The target is an outer membrane protein from an unclassified Verrucomicrobium.

Target sequence, possibly a single domain: MKIKTFLLAVGLTLGLFATDAMAGPVSYSGKGPVNPPVTPPPPVGFWYGQIHGGVSWLEDVEAEGASLSFDEGWAVSGAVGYEWASGFALELEVGYLQSETGDFHYRGLDLGVDTDFRQVPILFSGLYRIKFTDRLSLQIGAGAGIAWSEVDGNSIEGIPVRFLEDDWNFAFQAKAVLAYAITETINLDLSYRFLYTADAFAGADDGIANILGAGLTFKF

Starting minibinder: DERDEELERRLRELSEALENASPEERKEGRDAMEALIEEYPDVPLSRSSFAYLLEALYYIKQAELEQ

Predicted complex (target, then binder):
């Protein structure tokens, strides 16, 4: 249900941007080789490092007559990657997300819980940059990898109990970064990530986080 | 761990007792549950123990709200 809808949305988004990027005006109207140097120099690319921080929102978790909602959480991430002159990039990203529970319902009753949810995703992504101006661009893409997820319960109904479950599971994301070049080597970023994690809640349900972040990308 | 299994067993027994209990007995179950948990202050609940705890709390809370 949710995963099929997400996969369709991501597929349409990536297809749309890929189609647009290929149809983009690269000013290929320069049309074919202007200069016969038969072996053009290798495409110039650059390595980059990125740090983002922001807010995360988790979708409600439901399993076996229970539902759990979350208050807004926070997220930080770091990434390193390489972007080719074409605008295509490959990126390795590690993040940390934390959220606290909002409401917990069990079989129609509201139970007070104090539970934290944490994730450390490790993702490898392919991204493509669409330039709007000399300074403003949008980078979009998708990635996959693994995520460590932890459910850490500390009390229920005022009773101090401990419930701690964690595991590594398949994860995948869609990512968009609106970037503004402050200098030739530094971009100011506004990012959005849709993060899916299989079995993120101790096998009870998959995890879906929406992450809105800001930060910097350093090119070198 | 032997303590983990003992806690699970006692929570299972409590939830089973409360399932068949009168509403008044279910309300008294909260004190019994709190006392039980106090005997195992450092033992994290396994998934199965947490499920028994939830079921017991369901019966307790249901009875408490019926007033």
């Amino acid at each position: 249900m949710k995963i099929k809808t997400f996969l369709l949305a991501v597929g349409l988004t990536l297809g749309l941007f890929a189609t647009d990027a290929m149809a983009g005006p690269v000013s290929y109207s320069g049309k074919g080789p202007v200069n016969p140097p038969v072996t053009p120099p290798p495409p110039v690319g650059f390595w980059y490092g990125q740090i983002h921080g922001g807010v995360s929102w988790l979708e409600d978790v439901e399993a076996e007559g229970a539902s759990l909602s979350f208050d807004e959480g926070w997220a930080v991430s770091g990434a390193v990657g390489y972007e080719w002159a074409s605008g295509f990039a490959l990126e390795l990203e590690v993040g940390y997300l934390q959220s606290e529970t909002g409401d917990f319902h069990y079989r129609g009753l509201d139970l007070g819980v104090d539970t934290d949810f944490r994730q450390v995703p490790i993702l490898f992504s392919g991204l493509y940059r669409i330039k709007f101006t000399d300074r403003l661009s949008l980078q979009i893409g998708a990635g996959a990898g693994i995520a460590w997820s932890e459910v850490d319960g500390n009390s229920i109904e005022g009773i101090p109990v401990r419930f701690l479950e964690d595991d590594w599971n398949f994860a995948f994301q869609a990512k968009a970064v609106l970037a503004y070049a402050i200098t030739e080597t530094i971009n100011l970023d506004l990012s959005y990530r849709f993060l899916y994690t299989a079995d993120a809640f101790a096998g009870a349900d998959d995890g879906i986080a929406n992450i809105l972040g800001a930060g910097l990308t350093f090119k070198f | 761990d032997e303590r983990d299994e003992e806690l699970e067993r006692r929570l299972r027994e409590l939830s089973e007792a409360l399932e068949n209990a009168s509403p008044e007995e279910r309300k008294e179950g909260r004190d019994a549950m709190e006392a039980l948990i106090e005997e195992y202050p450092d033992v994290p609940l396994s998934r199965s123990s947490f499920a028994y705890l939830l079921e017991a709390l369901y019966y307790i809370k249901q009875a408490e709200l019926e007033q």

Every structure and outcome here is a computed prediction, untested by experiment.

True or false: with Glu34Ala/Tyr58Ser, the binder is predicted to bind less well than the starting design? False; it is predicted to bind about as well. In the binder's second helix, Glu34 rests against the target's Ile159, which alanine only grazes. In the third helix, Tyr58 covers the target's Tyr106, Arg107 and Leu109, whereas serine reaches only Tyr106. The binder's Leu53 also leaves the target's Val161. These losses cost little, suggesting that neither original side chain is essential. The starting design remains the template, the best design so far and the basis for the next trial.

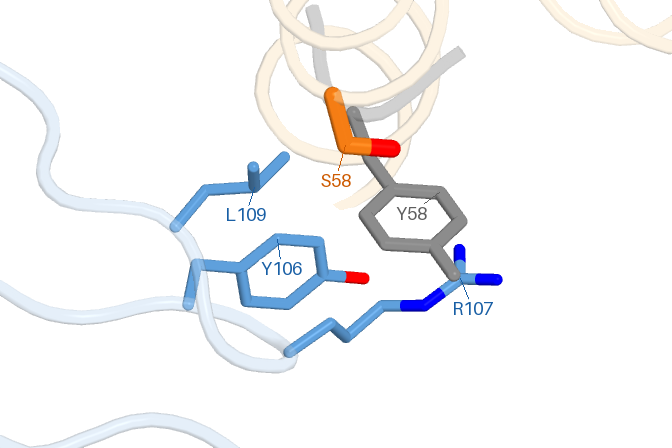
Tyr58Ser beside the target's Tyr106, Arg107 and Leu109, with the old side chain gray, the new one orange and target residues blue. Dashes in these pictures mark polar contacts in a single prediction; the description keeps to bonds found in a majority of the models.

If the binder carried Leu53Trp, would its predicted binding get stronger? No, it would weaken instead. Leu53, in the third helix, lies against the target's Val161. With tryptophan, the binder cannot be placed reliably, so there are no new contacts to compare. The double ring may be too bulky for this spot, and leucine stays.

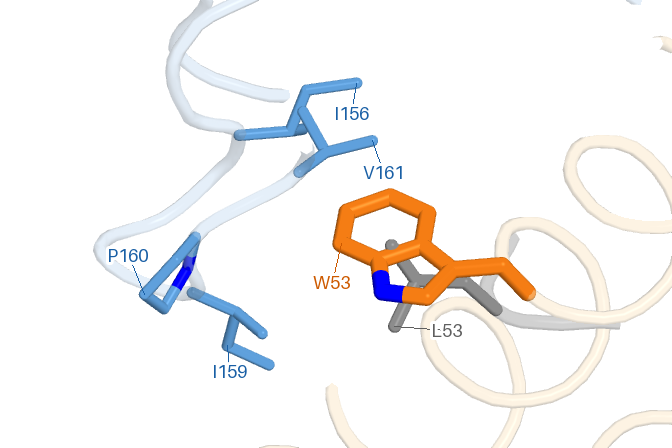
Leu53Trp with the target's Ile156, Ile159, Pro160 and Val161.

How would you sum up the effect of Pro44Gln/Phe50Tyr? Enhanced binding is predicted. Pro44, in the loop before the binder's third helix, touches the target's Arg162; the longer, more flexible glutamine reaches Leu164 as well. At position 50 in that helix, tyrosine keeps phenylalanine's contact with the target's Phe163 while adding a hydroxyl. This trial cannot divide the credit between the swaps, and both enter the template.

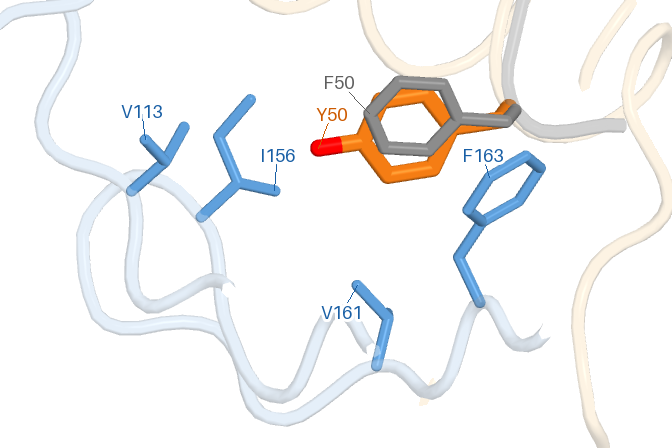
Phe50Tyr with the target's Val113, Ile156, Val161 and Phe163.

Is Ile37Met good or bad for predicted binding? Good. Ile37, in the second helix, meets the target's Ile159 and Val161, while methionine keeps only Ile159. The binder's Leu53 trades Val161 for the target's Ile156, and its Gln44 loses touch with Arg162. The gain evidently does not come from added contact; an unbranched, flexible side chain may let the hydrophobic surfaces settle together more comfortably. Met37 joins the template.

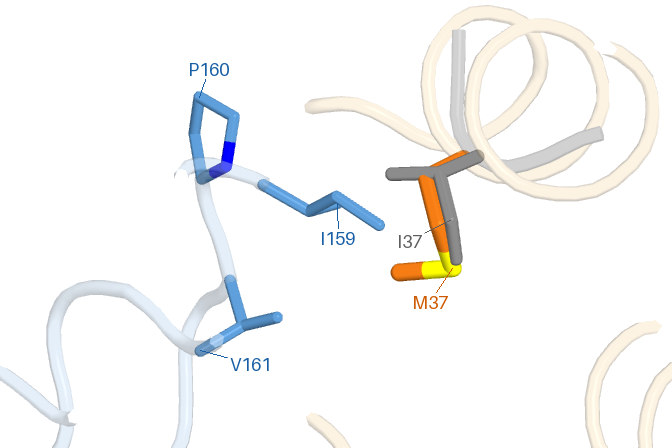
Ile37Met with the target's Ile159, Pro160 and Val161.

Does Glu34Lys/Tyr58Arg strengthen the binder's modelled hold on the target? No, it gets weaker. Lysine only brushes the target's Gly158 and Ile159, where glutamate sat against Ile159. Arginine keeps tyrosine's three partners but brings a positive charge close to one of them, the target's Arg107. The binder's Leu53 also loses Ile156. New contacts from its Glu55 to Tyr106, Gln62 to Leu109 and Lys61 to the Asp110 backbone do not compensate. Charge repulsion is a plausible cause, though neither swap is isolated, and both are dropped.

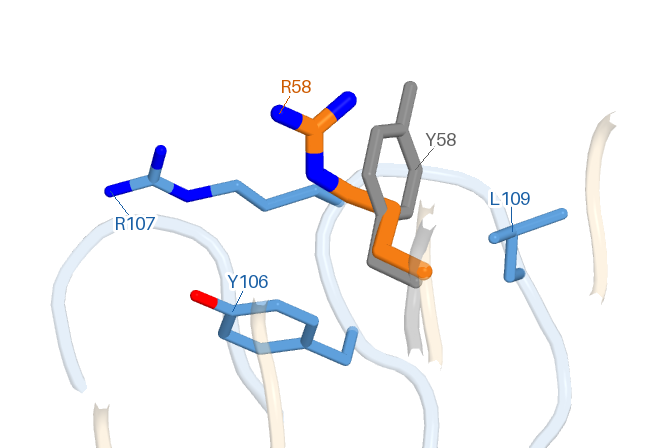
Tyr58Arg with the target's Tyr106, Arg107 and Leu109.

True or false: with Tyr50Phe, the binder is expected to bind less well than the template? True, predicted binding falls. Either ring lies against the target's Phe163, but with phenylalanine the binder's Leu53 loses Ile156. Because this reversal removes only a hydroxyl, it suggests that tyrosine contributed to the earlier paired gain. No hydrogen bond from that hydroxyl is seen, so the reason is uncertain. Tyr50 stays.

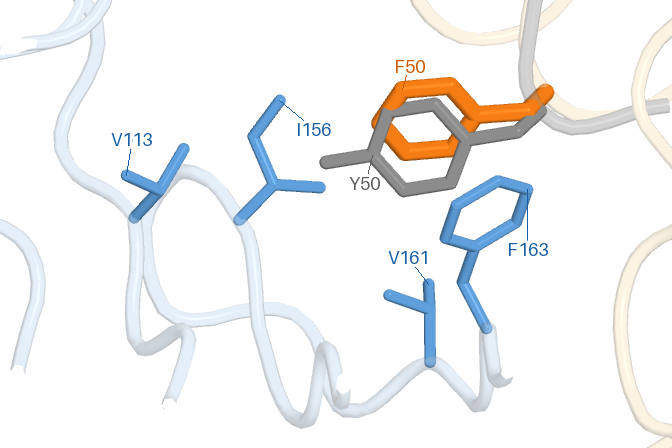
Tyr50Phe with the target's Val113, Ile156, Val161 and Phe163.

Would predicted binding get stronger if the binder carried Leu45Ile/Leu65Phe? No, it would weaken. Leu45, in the binder's loop, touches the target's Val161 and forms a backbone-to-backbone hydrogen bond with Arg162. Isoleucine preserves both and adds Phe163. Near the end of the third helix, Phe65 makes fuller contact with the target's Leu109 than leucine did. The binder's Tyr50 and Leu53 gain Val161, but Leu53 loses Ile156. That shift may matter more than the added contacts, although either swap could be responsible. Neither is kept.

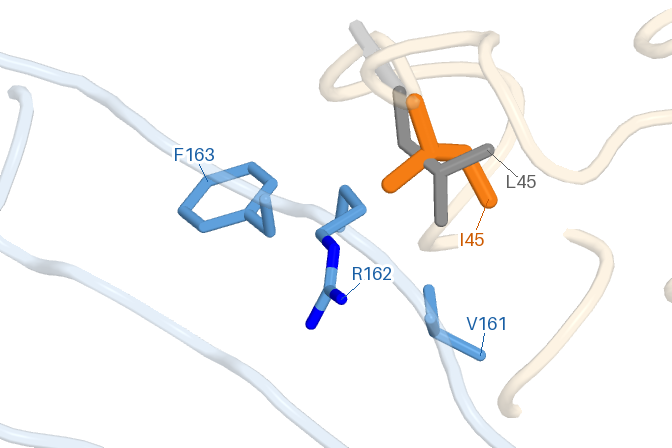
Leu45Ile with the target's Val161, Arg162 and Phe163.

What is the binding consequence of Arg30Tyr/Met37Tyr? Greatly reduced binding is predicted. Arg30, in the second helix, forms a salt bridge with the target's Glu157 and a hydrogen bond to its backbone. Tyrosine keeps the hydrogen bond and touches Ile159, but cannot supply the charge. Tyr37 spreads beyond Ile159 onto the target's Pro160 and Val161. Meanwhile, the binder's Glu34 loses Ile159 and its Lys61 sits less closely against Glu157. The missing salt bridge, crowding by two rings, or both could explain the drop. The template is unchanged.

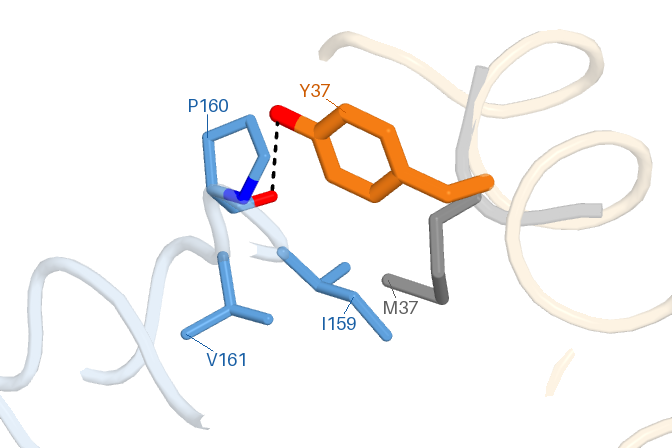
Met37Tyr with the target's Ile159, Pro160 and Val161.

Good or bad for binding: Glu5Met? Neither, according to the prediction. Position 5 lies in the binder's first helix, and neither glutamate nor methionine makes lasting contact with the target. A hydrophobic side chain presumably has little to offer without a partner, and the template keeps Glu5.

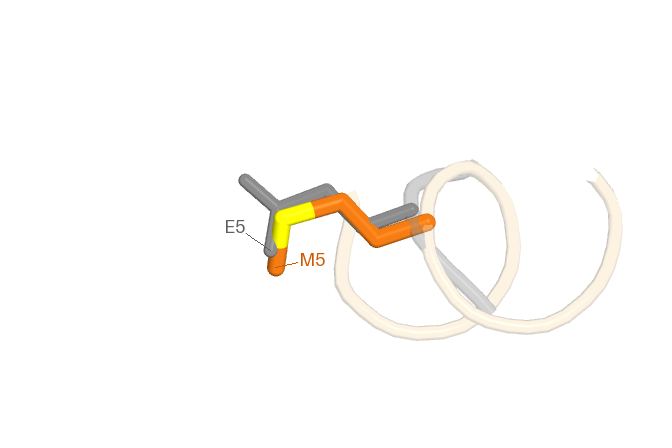
Glu5Met, with no target residue near enough to draw.

Does Tyr58Phe tighten the binder's predicted grip? No, it stays roughly where it was. Phenylalanine covers the target's Tyr106, Arg107 and Leu109 just as tyrosine does. The hydroxyl appears dispensable here, unlike the one at binder position 50, so the same chemical change can matter at one site and not another. Tyr58 is retained.

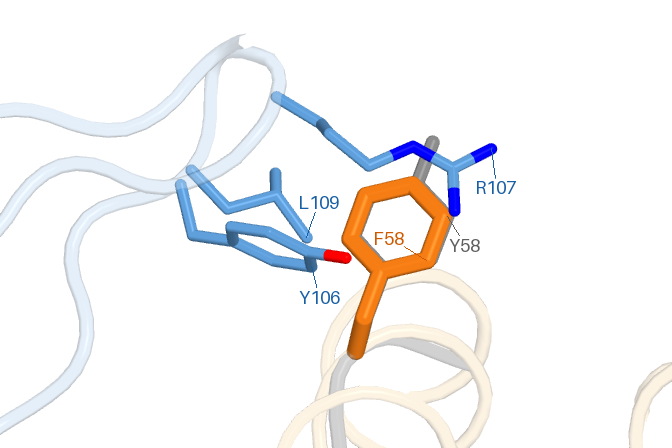
Tyr58Phe with the target's Tyr106, Arg107 and Leu109.

True or false: Leu54Tyr leaves the binder with poorer predicted binding than the template? False; it is expected to bind about as well. Both side chains extend from the third helix to the target's Phe104 and Tyr106. With tyrosine, the binder's Leu57 gains Ile159 and its Lys61 hydrogen-bonds to the backbone of the target's Asp110. This aromatic patch seems to accept a ring without rewarding it, and the swap is not adopted.

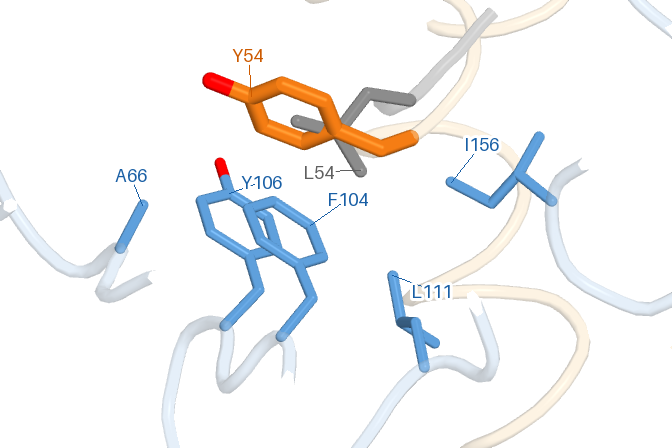
Leu54Tyr with the target's Ala66, Phe104, Tyr106, Leu111 and Ile156.

If the binder carried Leu45Met/Tyr58His, would its modelled binding improve? No, it would stay about the same. Methionine preserves leucine's contact with the target's Val161 and the backbone bond to Arg162, while histidine's smaller ring still reaches Tyr106, Arg107 and Leu109. The binder's Leu54 gains Ile156, and its Arg47 loses contact with Glu165. Both swaps seem tolerated, though opposing effects could cancel. The template stands.

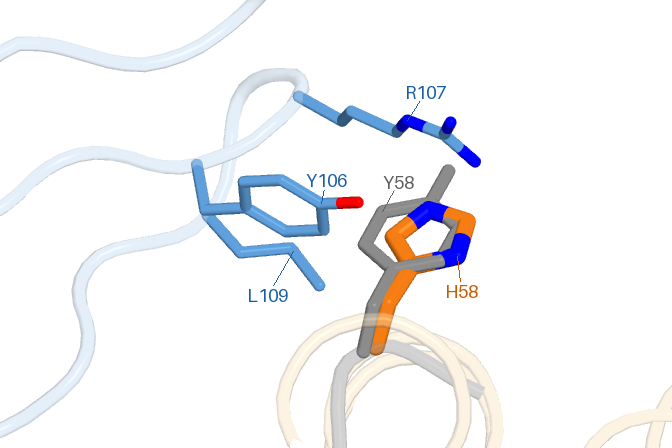
Tyr58His with the target's Tyr106, Arg107 and Leu109.

How would you summarise the effect of Leu45Phe? Predicted binding is sharply reduced. Phenylalanine keeps the contact with the target's Val161 and the backbone bond to Arg162, and now leans against Arg162 too. As in the Ile45 variant, the binder's Tyr50 and Leu53 gain Val161 while Leu53 loses Ile156. A rigid ring in this loop may displace the neighbouring helix, although the contacts alone do not explain so large a loss. The swap is discarded.

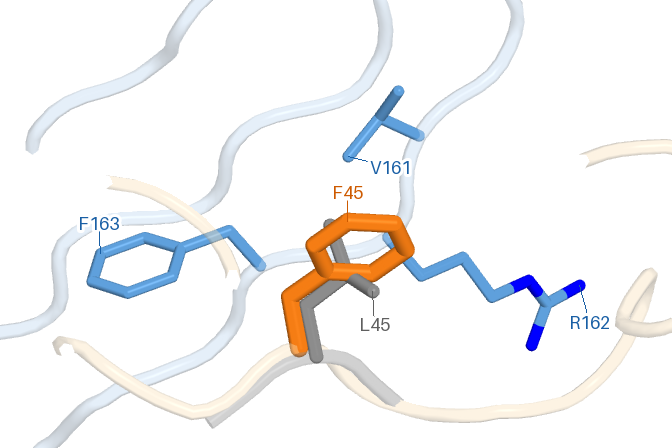
Leu45Phe with the target's Val161, Arg162 and Phe163.

Is Leu45Met/Leu54Ile good or bad for the expected binding? Good. Each new side chain keeps its predecessor's target partners: Val161 and the Arg162 backbone for Met45, Phe104 and Tyr106 for Ile54. Elsewhere, the binder's Tyr50 gains Val161, Leu57 gains Ile159 and Lys61 bonds to the Asp110 backbone, all without Leu53 giving up Ile156. Subtle changes in hydrophobic shape may seat the third helix better. Met45 brought no gain alongside His58, but Ile54 has not been tried alone, so the credit stays with the pair. Both enter the template.

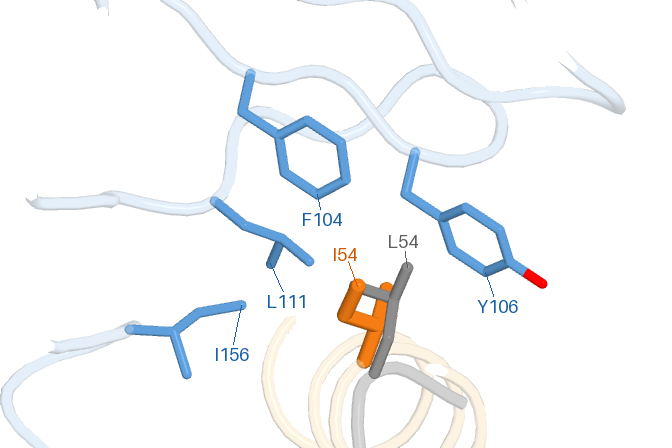
Leu54Ile with the target's Phe104, Tyr106, Leu111 and Ile156.

Does Leu53Ala/Tyr58Phe strengthen the binder's hold on the target? No, the predicted hold weakens. Alanine gives up leucine's contact with the target's Ile156 and only skims Val161, while Phe58 keeps tyrosine's partners. The binder's Met45 loses its backbone bond to Arg162, and Leu57 loses Glu157 and Ile159. Gains in the second helix, from Arg30 to the Glu157 backbone, Met33 to Ile159 and Met37 to Val161, do not make up for this. Since Tyr58Phe alone was neutral on the previous template, a gap left by alanine is the likelier cause. Neither swap is kept.

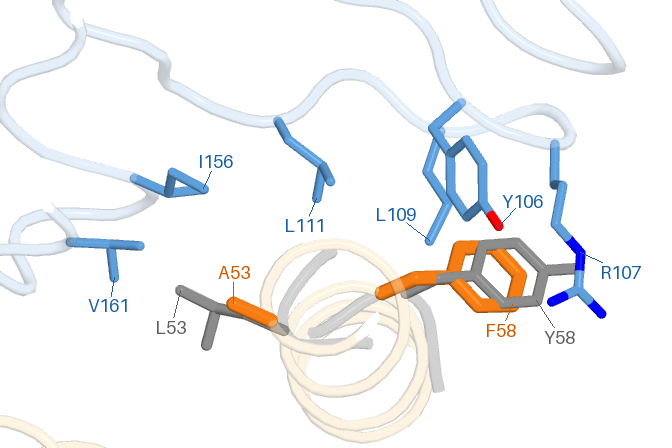
Tyr58Phe and Leu53Ala with the target's Tyr106, Arg107, Leu109, Leu111, Ile156 and Val161.

The best design overall carries Ile37Met/Pro44Gln/Leu45Met/Phe50Tyr/Leu54Ile. It is predicted to bind far better than the starting design, with a confidently modelled interface.

Final sequence: DERDEELERRLRELSEALENASPEERKEGRDAMEALMEEYPDVQMSRSSYAYLIEALYYIKQAELEQ

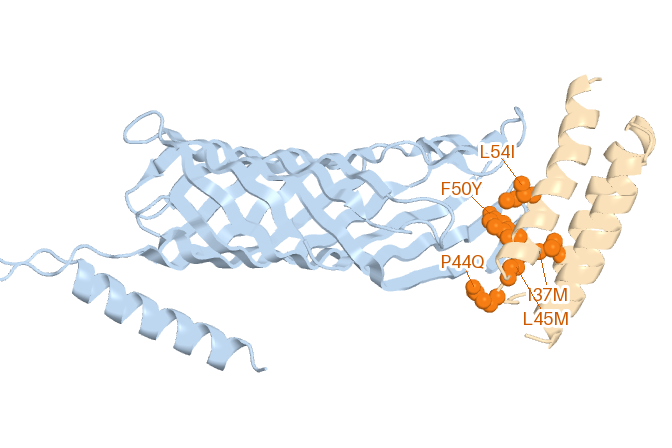
The whole final complex, with the target pale blue, the binder pale orange and side chains that differ from the start as orange spheres.

For this target, the predictions favor a well-fitted hydrophobic face over its strand residues Ile156, Ile159, Val161, Phe163, Phe104 and Tyr106. The binder supplies flexible methionines at 37 and 45, tyrosine at 50, and medium-sized aliphatic side chains at 53, 54 and 57. Polar contacts surround that face. The binder's Arg30 and Lys61 form salt bridges with the target's Glu157, its Arg47 pairs with Glu165, and its loop residues 42, 44 and 45 hydrogen-bond to Arg162 and Leu164. Binder position 58 is more forgiving, accepting several uncharged side chains.

The predictions argue against phenylalanine at binder positions 45 and 50 and tryptophan at 53. Paired swaps also warn, less certainly, against alanine at 53, arginine at 58 beside the target's Arg107, and tyrosines at 30 and 37. Above all, they favor side chains that suit the available space and keep the binder's Leu53 against the target's Ile156, rather than those that simply touch more of the target.